# Nanobody mutants against Peptidase P60 from Rhizobium

The target surface covered here is a mixed one: greasy and aromatic side chains on helices, flanked by loops that carry charge and exposed backbone. The target is Peptidase P60 from Rhizobium, possibly a single domain of it, and the binder is a nanobody. Every structure and every effect on binding described here is computed by a model, not measured at the bench.

Target sequence: MSAAGERIVAVAETWIGTPYRHQGATRGIGCDCIGLIRGIWRELYGEEPEPVAPYAPDWAERGGEDRLLVAGIRLFGPALGVGQMQPGDLLLFRWRPDTMVKHAGILAGPSHFIHAYEQMAVTRSVLVPSWRRKIAAVHRFPTARDEGQSPASK

Starting binder sequence: QVQLVESGGGSVQAGGSLRLSCAASGTASKLQTLGWFRQAPGKEREGVAALNKLFESTYYADSVKGRFTVSLDNAKNTVYLQMNSLKPEDTALYYCAASPKVTLRPFLPSKYDYWGQGTQVTVSA

Computed backbone of the complex, before any changes:
């Protein structure tokens, strides 16, 4: 497990028990699945990933664009293969292959992930086969935002 | 409660080399992002090189890439800037900066909590 992955999982663990709340992003008070990811991002980088606009409870089920999938690529970069996932990675889920991405969580170990689930709070769940089959994308938290300078070339 | 002290500045002729050091004291083990900035007279402070301990990554301004190398000695809490093939345009006051947080924008001065006093580098033609 990388040092970055360990830090991200540790942050996510401090959110466990936060009640589910639509559009919430405040540890201990309330968050939804996106709010959990935004909270972790804020704690890790000290800033919001992007401005937050109000959204309806059925946001993921509307429009022609797969908004979470697109946002994942925009904020985190290209998706990784499922075989490359590591603790600390963002997992994006769709309930069925023909639906939009609707859920998100953080891989917390080889068989567990942390997420805000609507009928519960932020919780650690076993990544059983039915959850694994719903993974639509895997993303790693980014190291840089601007294209102007890259890490030193090898 | 971190203090940063730069050293190693001086005067050299174009094509020469210098190695800057920045010793960090206090709660330096909690620092995650360390960077070098420079400011020439009449110009804005600009990022030169940076490193991030969590992601183990280094960053360079286009103007210095391939000539400058940033590195960290964790045991001494000291960050270095090796400057090779120096040019008159590199003449500036060089600052060490540090933050306990990672950042996706390591060349923004506002992302840094601690700053050194600076060390002068002068490159003559």
């Amino acid at each position: 497990m990388s040092a970055a992955g360990e830090r991200i999982v540790a942050v996510a663990e401090t959110w466990i028990g936060t009640p589910y709340r639509h559009q919430g992003a405040t540890r201990g008070i309330g968050c939804d699945c996106i709010g959990l990811i935004r909270g972790i991002w804020r704690e890790l980088y000290g800033e919001e990933p992007e401005p937050v606009a109000p959204y309806a409870p059925d946001w993921a089920e509307r429009g022609g664009e797969d908004r979470l999938l697109v946002a994942g690529i925009r904020l985190f970069g290209p998706a990784l293969g499922v075989g490359q996932m590591q603790p600390g990675d963002l997992l994006l889920f769709r309930w069925r292959p023909d639906t939009m991405v609707k859920h998100a969580g953080i891989l917390a170990g080889p068989s567990h992930f942390i997420h805000a689930y609507e009928q519960m709070a932020v919780t650690r769940s076993v990544l059983v086969p039915s959850w694994r089959r719903k993974i639509a994308a895997v993303h790693r938290f980014p190291t840089a935002r601007d294209e102007g300078q890259s890490p030193a070339s090898k | 409660q971190v203090q940063l002290v730069e050293s190693g500045g001086g005067s050299v002729q174009a094509g020469g080399s210098l190695r800057l050091s920045c010793a960090a004291s206090g709660t330096a083990s909690k620092l995650q992002t360390l960077g070098w900035f420079r400011q020439a007279p009449g110009k804005e402070r600009e990022g030169v090189a940076a490193l991030n301990k969590l992601f183990e990554s280094t960053y360079y301004a286009d103007s210095v890439k391939g000539r400058f190398t940033v590195s960290l000695d964790n045991a001494k809490n000291t960050v270095y800037l090796q400057m090779n093939s120096l040019k008159p345009e590199d003449t500036a006051l060089y600052y060490c900066a540090a933050s306990p947080k990672v950042t996706l924008r390591p060349f923004l001065p506002s992302k840094y909590d601690y700053w050194g006093q600076g060390t002068q580098v002068t490159v003559s033609a």

In the starting model, CDR2 of the binder lies over target residues A3, A4 and R7 and reaches Y45, T143 and A144. CDR3 covers W41, L44 and Y45 and runs along P142 to R145, while binder K111 forms a salt bridge with target E47. Binder R105 sits close to target R145, a like charge. This starting design is the first reference, and each mutant is compared with the reference of its moment.

## 1. L54Y, T58V

Both mutations are in CDR2. In the reference, L54 packs against target A3, A4 and R7, while T58 has no steady contact. As a result of L54Y and T58V, predicted affinity toward the target is lost, by a large margin. The model finds no reliable placement, so there are no new contacts to read. Tyrosine is larger and more polar than leucine, and may suit the two alanines less well. The reference stays.

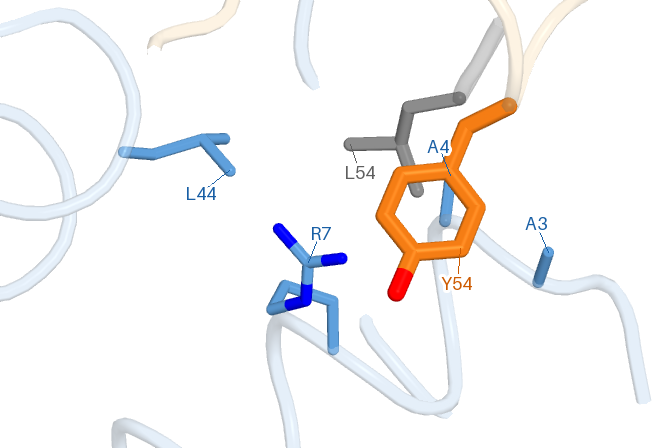
L54Y, with the old side chain in gray, the new one in orange and target residues A3, A4, R7 and L44 in blue, laid onto the earlier design's pose. Throughout, dashed lines are the polar contacts of just the one model drawn; some don't hold up in repeat predictions, and the text doesn't count them.

## 2. L54Y, T58Q, L104I

L54Y returns, with T58Q beside it and L104I in CDR3. L104 is a central residue: it packs on target W41, Y45 and P142 through R145, and its backbone hydrogen-bonds with that of R145. The three mutations render the binder far less potent at binding the target, by prediction. Again no dependable pose emerges. Isoleucine is as greasy as leucine but branches differently, which may matter in so enclosed a set of contacts. The reference is unchanged.

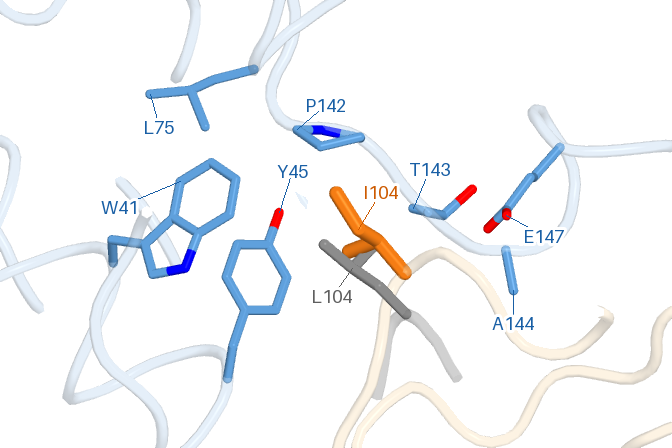
L104I near target residues W41, Y45, P142, T143 and A144.

## 3. F55V, T103I

In CDR2, F55 packs on target A4, Y45 and T143. In CDR3, T103 only grazes T143. Following F55V and T103I, the target is expected to be bound far worse than by the reference. The mutant's position on the target is unresolved. Valine is smaller than phenylalanine and has no ring, so it probably fills less of the space beside Y45. The reference stands.

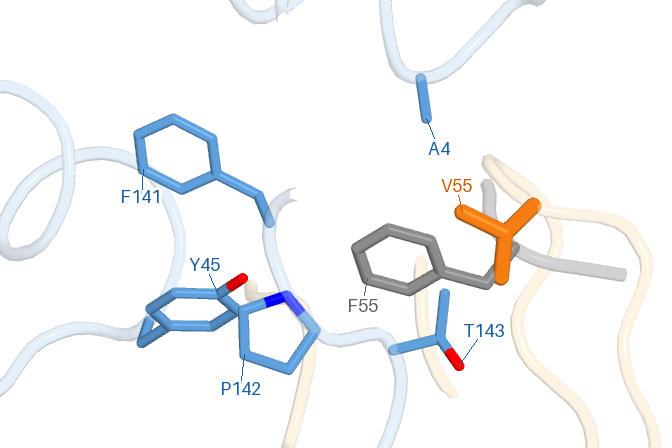
F55V near target residues A4, Y45, F141, P142 and T143.

## 4. Q32G, L54I, S57D, L104F

Here CDR1 joins in. Q32 makes slight contact with target R7, and S57 in CDR2 does the same with T143. L54 and L104 hold the packing already described. Provided Q32G, L54I, S57D and L104F are present, the binder's hold on the target is predicted to loosen greatly. With no trustworthy pose and four mutations together, the loss cannot be assigned. One possible contributor is the rigid ring of phenylalanine, a poor stand-in for leucine at 104. The mutant is set aside.

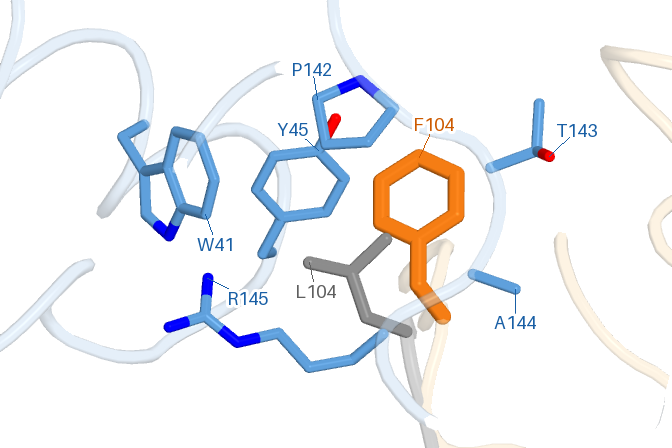
L104F laid onto the earlier design's pose, near target residues W41, Y45, P142, T143, A144 and R145.

## 5. F55W, K101L

F55 keeps its CDR2 contacts with target A4, Y45 and T143 in the reference, and K101 in CDR3 lightly touches E43 and G46. F55W and K101L leave the binder's modelled hold on the target much looser than the reference's. No clear arrangement is recovered. Tryptophan is aromatic too, but larger, and may not fit where the phenylalanine ring sits. The reference remains.

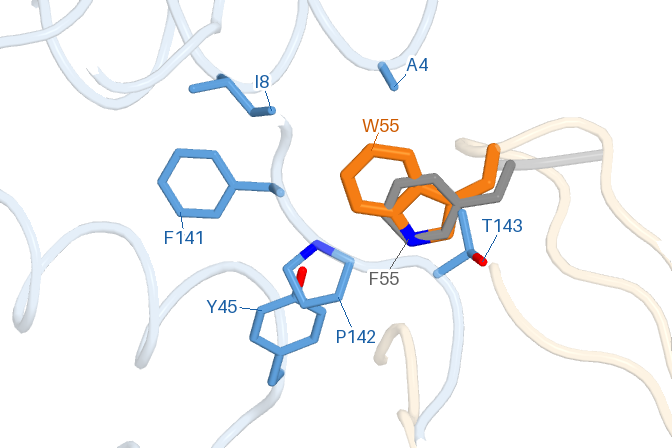
F55W near target residues A4, I8, Y45, F141, P142 and T143.

## 6. L54F, F55W, L104F, R105M

These four mutations replace two neighbors in CDR2 and two in CDR3. L54, F55 and L104 supply much of the greasy packing, and R105 packs on target R145 despite the like charge. As a result of the four, predicted affinity is lost, again by a large margin. Relieving the R105–R145 repulsion does not rescue the set. The pose is uncertain, and added bulk at three packed positions is a plausible, unproven reason. The reference holds its place.

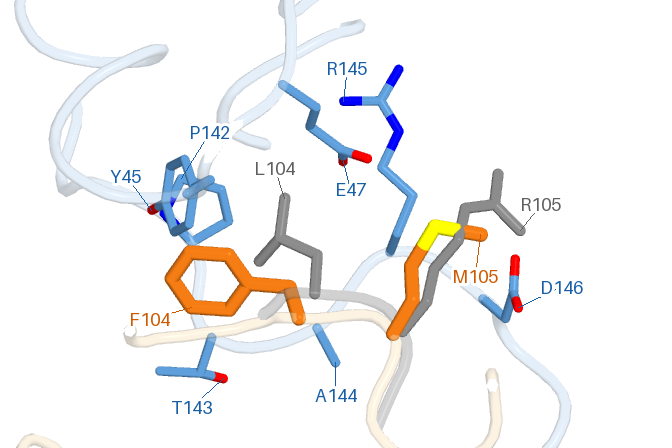
L104F and R105M laid onto the earlier design's pose, near target residues Y45, E47, P142, T143, A144, R145 and D146.

## 7. F55W, Y59A

F55W is now paired with Y59A, also in CDR2. The Y59 side chain hydrogen-bonds to the backbone of target T143 and packs on A144. F55W and Y59A render the binder far less potent at binding the target, according to the model. No settled pose is available to show which contacts survive. Tryptophan's extra size may again be a problem, but the pair cannot be separated. The reference is kept.

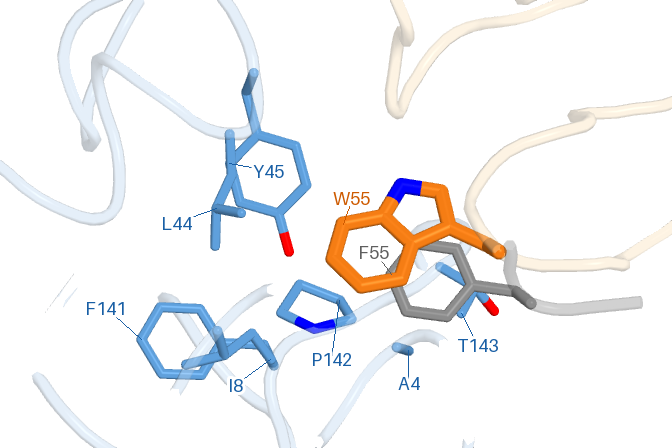
F55W near target residues A4, I8, L44, Y45, F141, P142 and T143.

## 8. S57K, K101Y, V102T

S57 lightly touches target T143, K101 does the same with E43 and G46, and V102 in CDR3 packs on L44 and Y45. Following S57K, K101Y and V102T, the target is predicted to be bound better than by the reference. K57 now packs on T143, and Y101 on Y45 and G46. T102 still packs on Y45, and its backbone hydrogen-bonds with that of L44. Contacts from L54 to A3 and from F55 to Y45 disappear. An aromatic residue at 101 plausibly suits Y45, though the three mutations arrive together. All three are carried forward in the new reference.

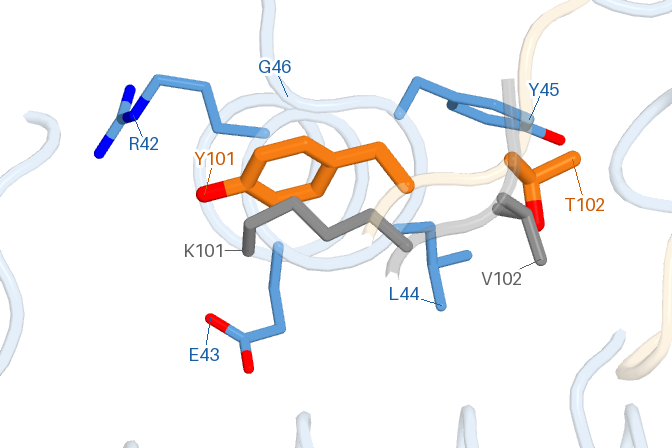
K101Y and V102T near target residues R42, E43, L44, Y45 and G46.

## 9. Q32N, Y101K, T102I

Y101K restores the starting lysine, where the reference tyrosine packs on target Y45 and G46. T102I replaces the threonine whose backbone bonds to L44, and Q32N shortens the CDR1 side chain near R7. Provided these mutations are present, the binder's hold on the target is expected to loosen greatly. The new contacts cannot be read, as the pose is not dependable. Losing the aromatic ring opposite Y45 is one likely cost. The reference does not change.

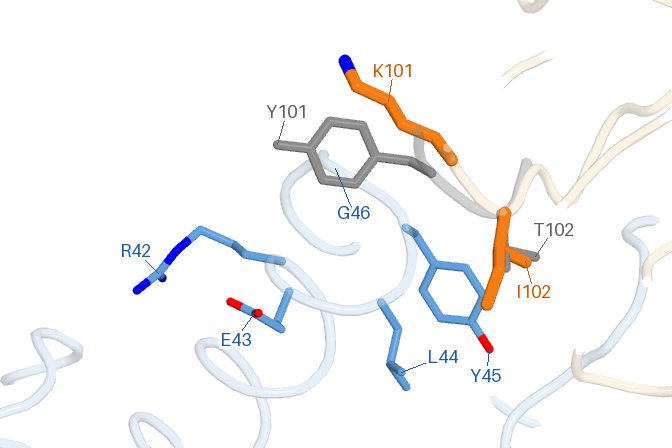
Y101K and T102I near target residues R42, E43, L44, Y45 and G46.

## 10. L54I, P109Y

L54 in CDR2 packs on target A4 and R7, while P109 in CDR3 has no steady contact. L54I and P109Y leave the binder's predicted hold on the target looser than the reference's. This time a pose is readable, and it has shifted. I54 keeps A4 but loses R7, and Y109 still touches nothing steadily. The Y59 hydrogen bond to T143 and the L104 packing on R145 are gone, while P106 gains A144. The branched isoleucine may cover R7 less well. The reference stays.

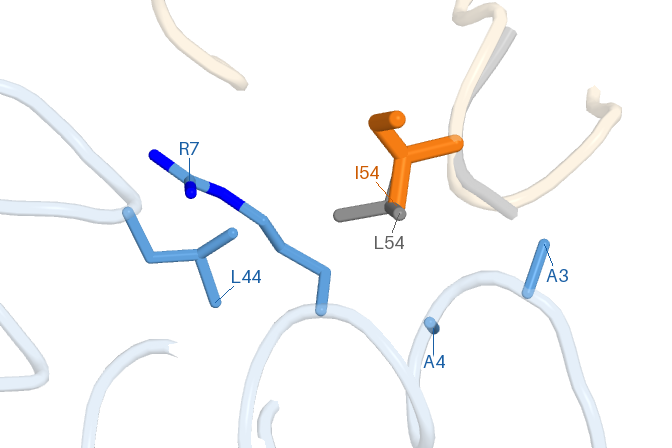
L54I near target residues A3, A4, R7 and L44.

## 11. P106L, L108I, K111Y

All three are in CDR3. K111 holds the salt bridge with target E47, L108 skims K154, and P106 has no steady contact. As a result of P106L, L108I and K111Y, computed affinity is lost by a large margin. No firm pose is obtained. Uncharged tyrosine cannot form the salt bridge with E47, which likely contributes. The mutant goes no further.

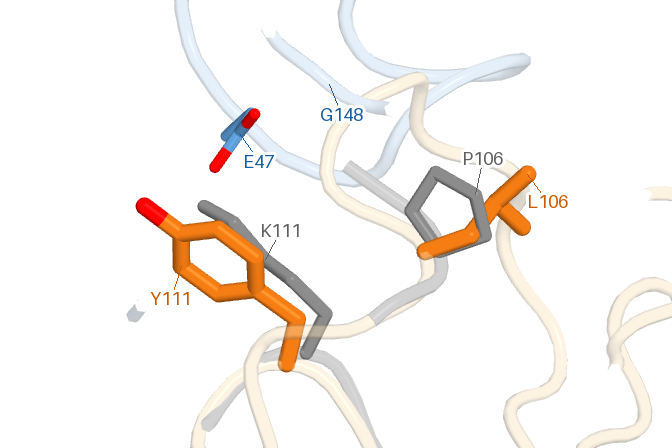
K111Y and P106L laid onto the earlier design's pose, near target residues E47 and G148.

## 12. Q32E, Y59L

Q32 in CDR1 lightly touches target R7, and the Y59 side chain hydrogen-bonds to the backbone of T143. Q32E and Y59L render the binder more potent at binding the target, by prediction. E32 forms a salt bridge with R7, while L59 merely brushes A144. The pose shifts: F55 gains F141 and P106 gains A144, but L104 loses A144 and both its contacts with R145. The new pairing of opposite charges probably helps offset these losses. Both mutations enter the reference.

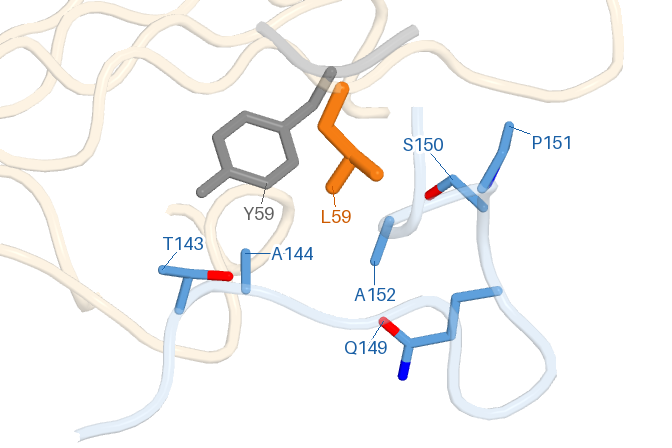
Y59L near target residues T143, A144, Q149, S150, P151 and A152.

## 13. N52Q, E56D

Neither N52 nor E56, both in CDR2, has a steady target contact. Following N52Q and E56D, the target is predicted to be bound better than by the reference. The Q52 side chain now hydrogen-bonds to the backbone of T143, and D56 remains without contact. In the shifted pose K57 hydrogen-bonds to T143, and L104 recovers its packing and backbone bond with R145, though F55 loses F141. Glutamine is longer than asparagine, which may be what lets it reach. Both mutations are carried forward.

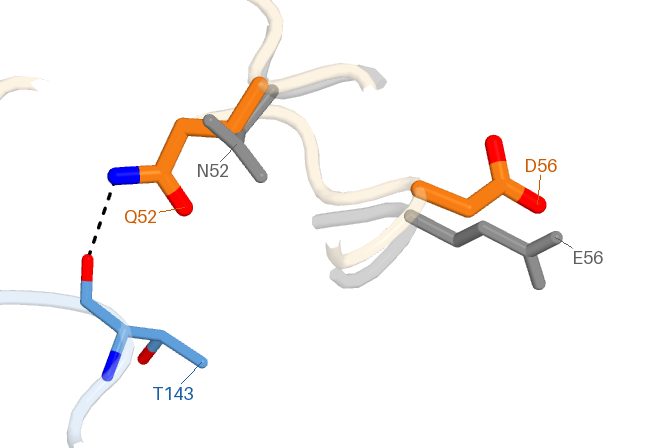
N52Q and E56D near target residue T143.

## 14. E32N, T102I

E32 holds the salt bridge with target R7. T102 packs on Y45 and bonds to L44 through its backbone. Provided E32N and T102I are present, the binder's hold on the target is predicted to loosen greatly. I102 keeps both T102 contacts, but N32 has no steady one. Q52 loses its hydrogen bond to T143, L104 loses R145, and L59 gains R145. Loss of the charge pair with R7 is the likeliest visible cause. The reference stands.

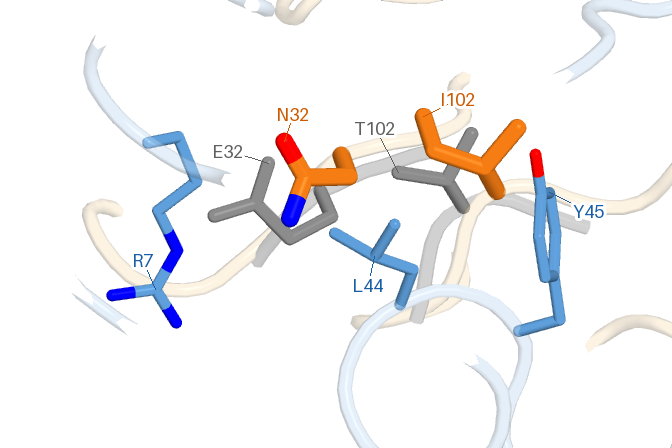
T102I and E32N near target residues R7, L44 and Y45.

## 15. Q52H, F55L, K57E, Y101M

Three CDR2 mutations join one in CDR3. Q52 and K57 both hydrogen-bond to target T143, F55 packs on A4, P142 and T143, and Y101 packs on Y45 and G46. Q52H, F55L, K57E and Y101M leave the binder's modelled hold much looser than the reference's. The pose is not reliable. Two aromatic rings are removed at once, a reasonable suspicion but not a proof. The reference is retained.

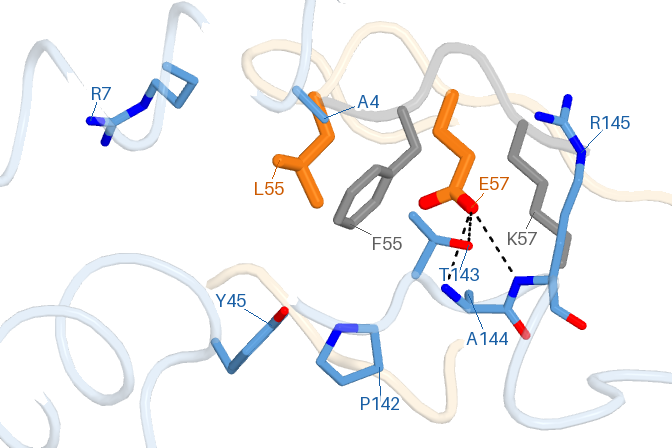
K57E and F55L near target residues A4, R7, Y45, P142, T143, A144 and R145.

## 16. L59Y, T103V, L104M, D113S

L59Y restores the starting tyrosine where leucine only brushes target A144. T103 grazes T143, L104 packs from W41 to R145, and D113 has no steady contact. As a result of the four mutations, predicted affinity toward the target is gained. Y59 packs on A144, and M104 keeps all of L104's contacts except T143. F55 regains F141, K57 loses its hydrogen bond, and 103 and 113 change little. Methionine is greasy, flexible and unbranched, so it may adapt well here. All four mutations are carried forward.

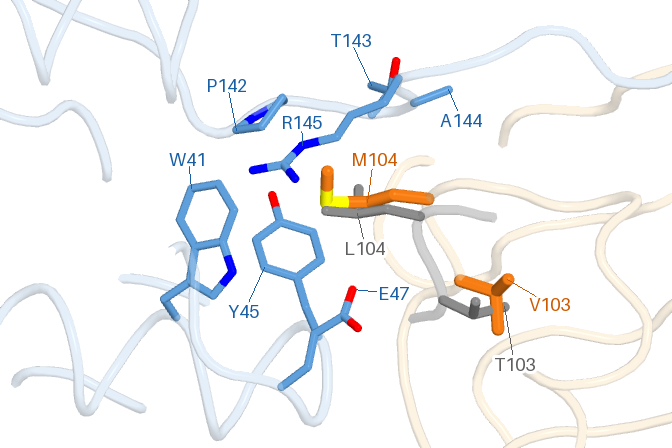
L104M and T103V near target residues W41, Y45, E47, P142, T143, A144 and R145.

## 17. Y59F, Y101G

Y59 packs on target A144, and Y101 on L44, Y45 and G46. Y59F and Y101G render the binder far less potent at binding the target, by prediction. F59 keeps A144 and adds P151, while G101 only grazes its former partners. L54 gains L44, and the T102 side chain hydrogen-bonds to the L44 backbone. Glycine has no side chain to pack with, which probably outweighs these gains. The reference stays.

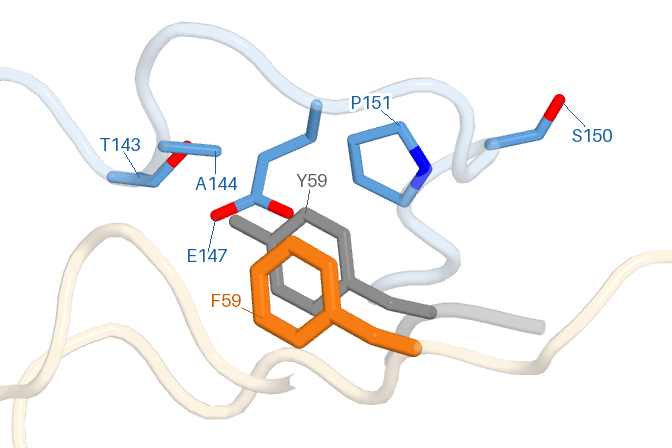
Y59F near target residues T143, A144, E147, S150 and P151.

## 18. Y59G, T102S

Y59 again starts from its packing on target A144, and T102 from its contacts with L44 and Y45. Following Y59G and T102S, the target is expected to be bound far worse than by the reference. S102 keeps both contacts, but G59 has none. The pose shifts: Q52 moves its hydrogen bond from T143 to A144, F55 trades F141 for Y45, and M104 loses W41. The missing side chain at 59 may unsettle its neighbors. The reference is unchanged.

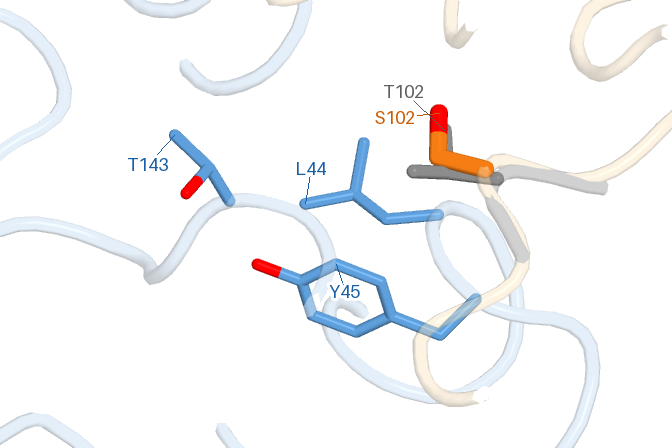
T102S near target residues L44, Y45 and T143.

## The final design

The mutant from entry 16 is the best overall, and is predicted to bind far better than the starting design. It differs from the start by Q32E, N52Q, E56D, S57K, K101Y, V102T, T103V, L104M and D113S. Its modelled interface also pairs binder R105 with target D146 and packs F107 on Q149.

Final binder sequence: QVQLVESGGGSVQAGGSLRLSCAASGTASKLETLGWFRQAPGKEREGVAALQKLFDKTYYADSVKGRFTVSLDNAKNTVYLQMNSLKPEDTALYYCAASPYTVMRPFLPSKYSYWGQGTQVTVSA

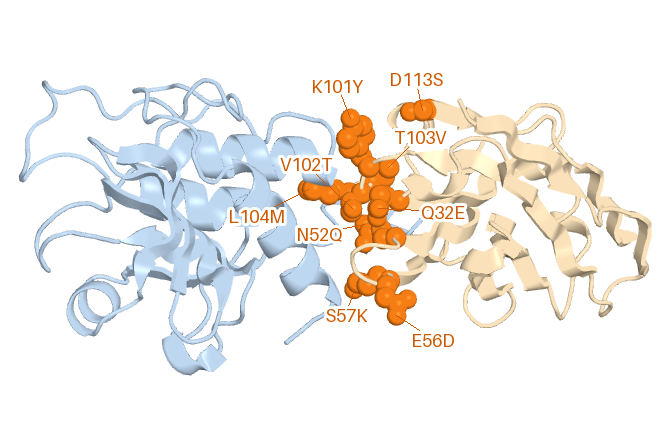
The whole final complex, with the target in pale blue, the binder in pale orange and the side chains that differ from the start as orange spheres.

## What this target wants from a binder

Most mutations were tested in company, so these are leanings of the predictions, not isolated effects. In CDR2, they favor phenylalanine at 55, over A4 and the F141–T143 loop: tryptophan, valine and leucine all appear only in losing mutants. Leucine at 54 is likewise favored over tyrosine, phenylalanine and isoleucine. Glutamine at 52 offers a hydrogen bond to the T143 backbone, and lysine at 57 packs on T143, whereas acidic residues there occur only in losing sets. Position 59 favors tyrosine. Leucine is tolerated in one improved mutant, but alanine, glycine and phenylalanine accompany losses.

In CDR1, an acid at 32 suits R7. In CDR3, tyrosine at 101 suits the L44–G46 stretch, and threonine at 102 has the better record than isoleucine or serine, although contacts do not explain why. Position 104 wants a flexible, greasy side chain: leucine serves and methionine arrives with a gain, while isoleucine and phenylalanine accompany losses. Lysine at 111 answers E47, and arginine at 105 can answer D146.

The predictions advise against spending the aromatic rings at 55 and 101, dropping the charges at 32 and 111, or crowding 54 and 104 with rings.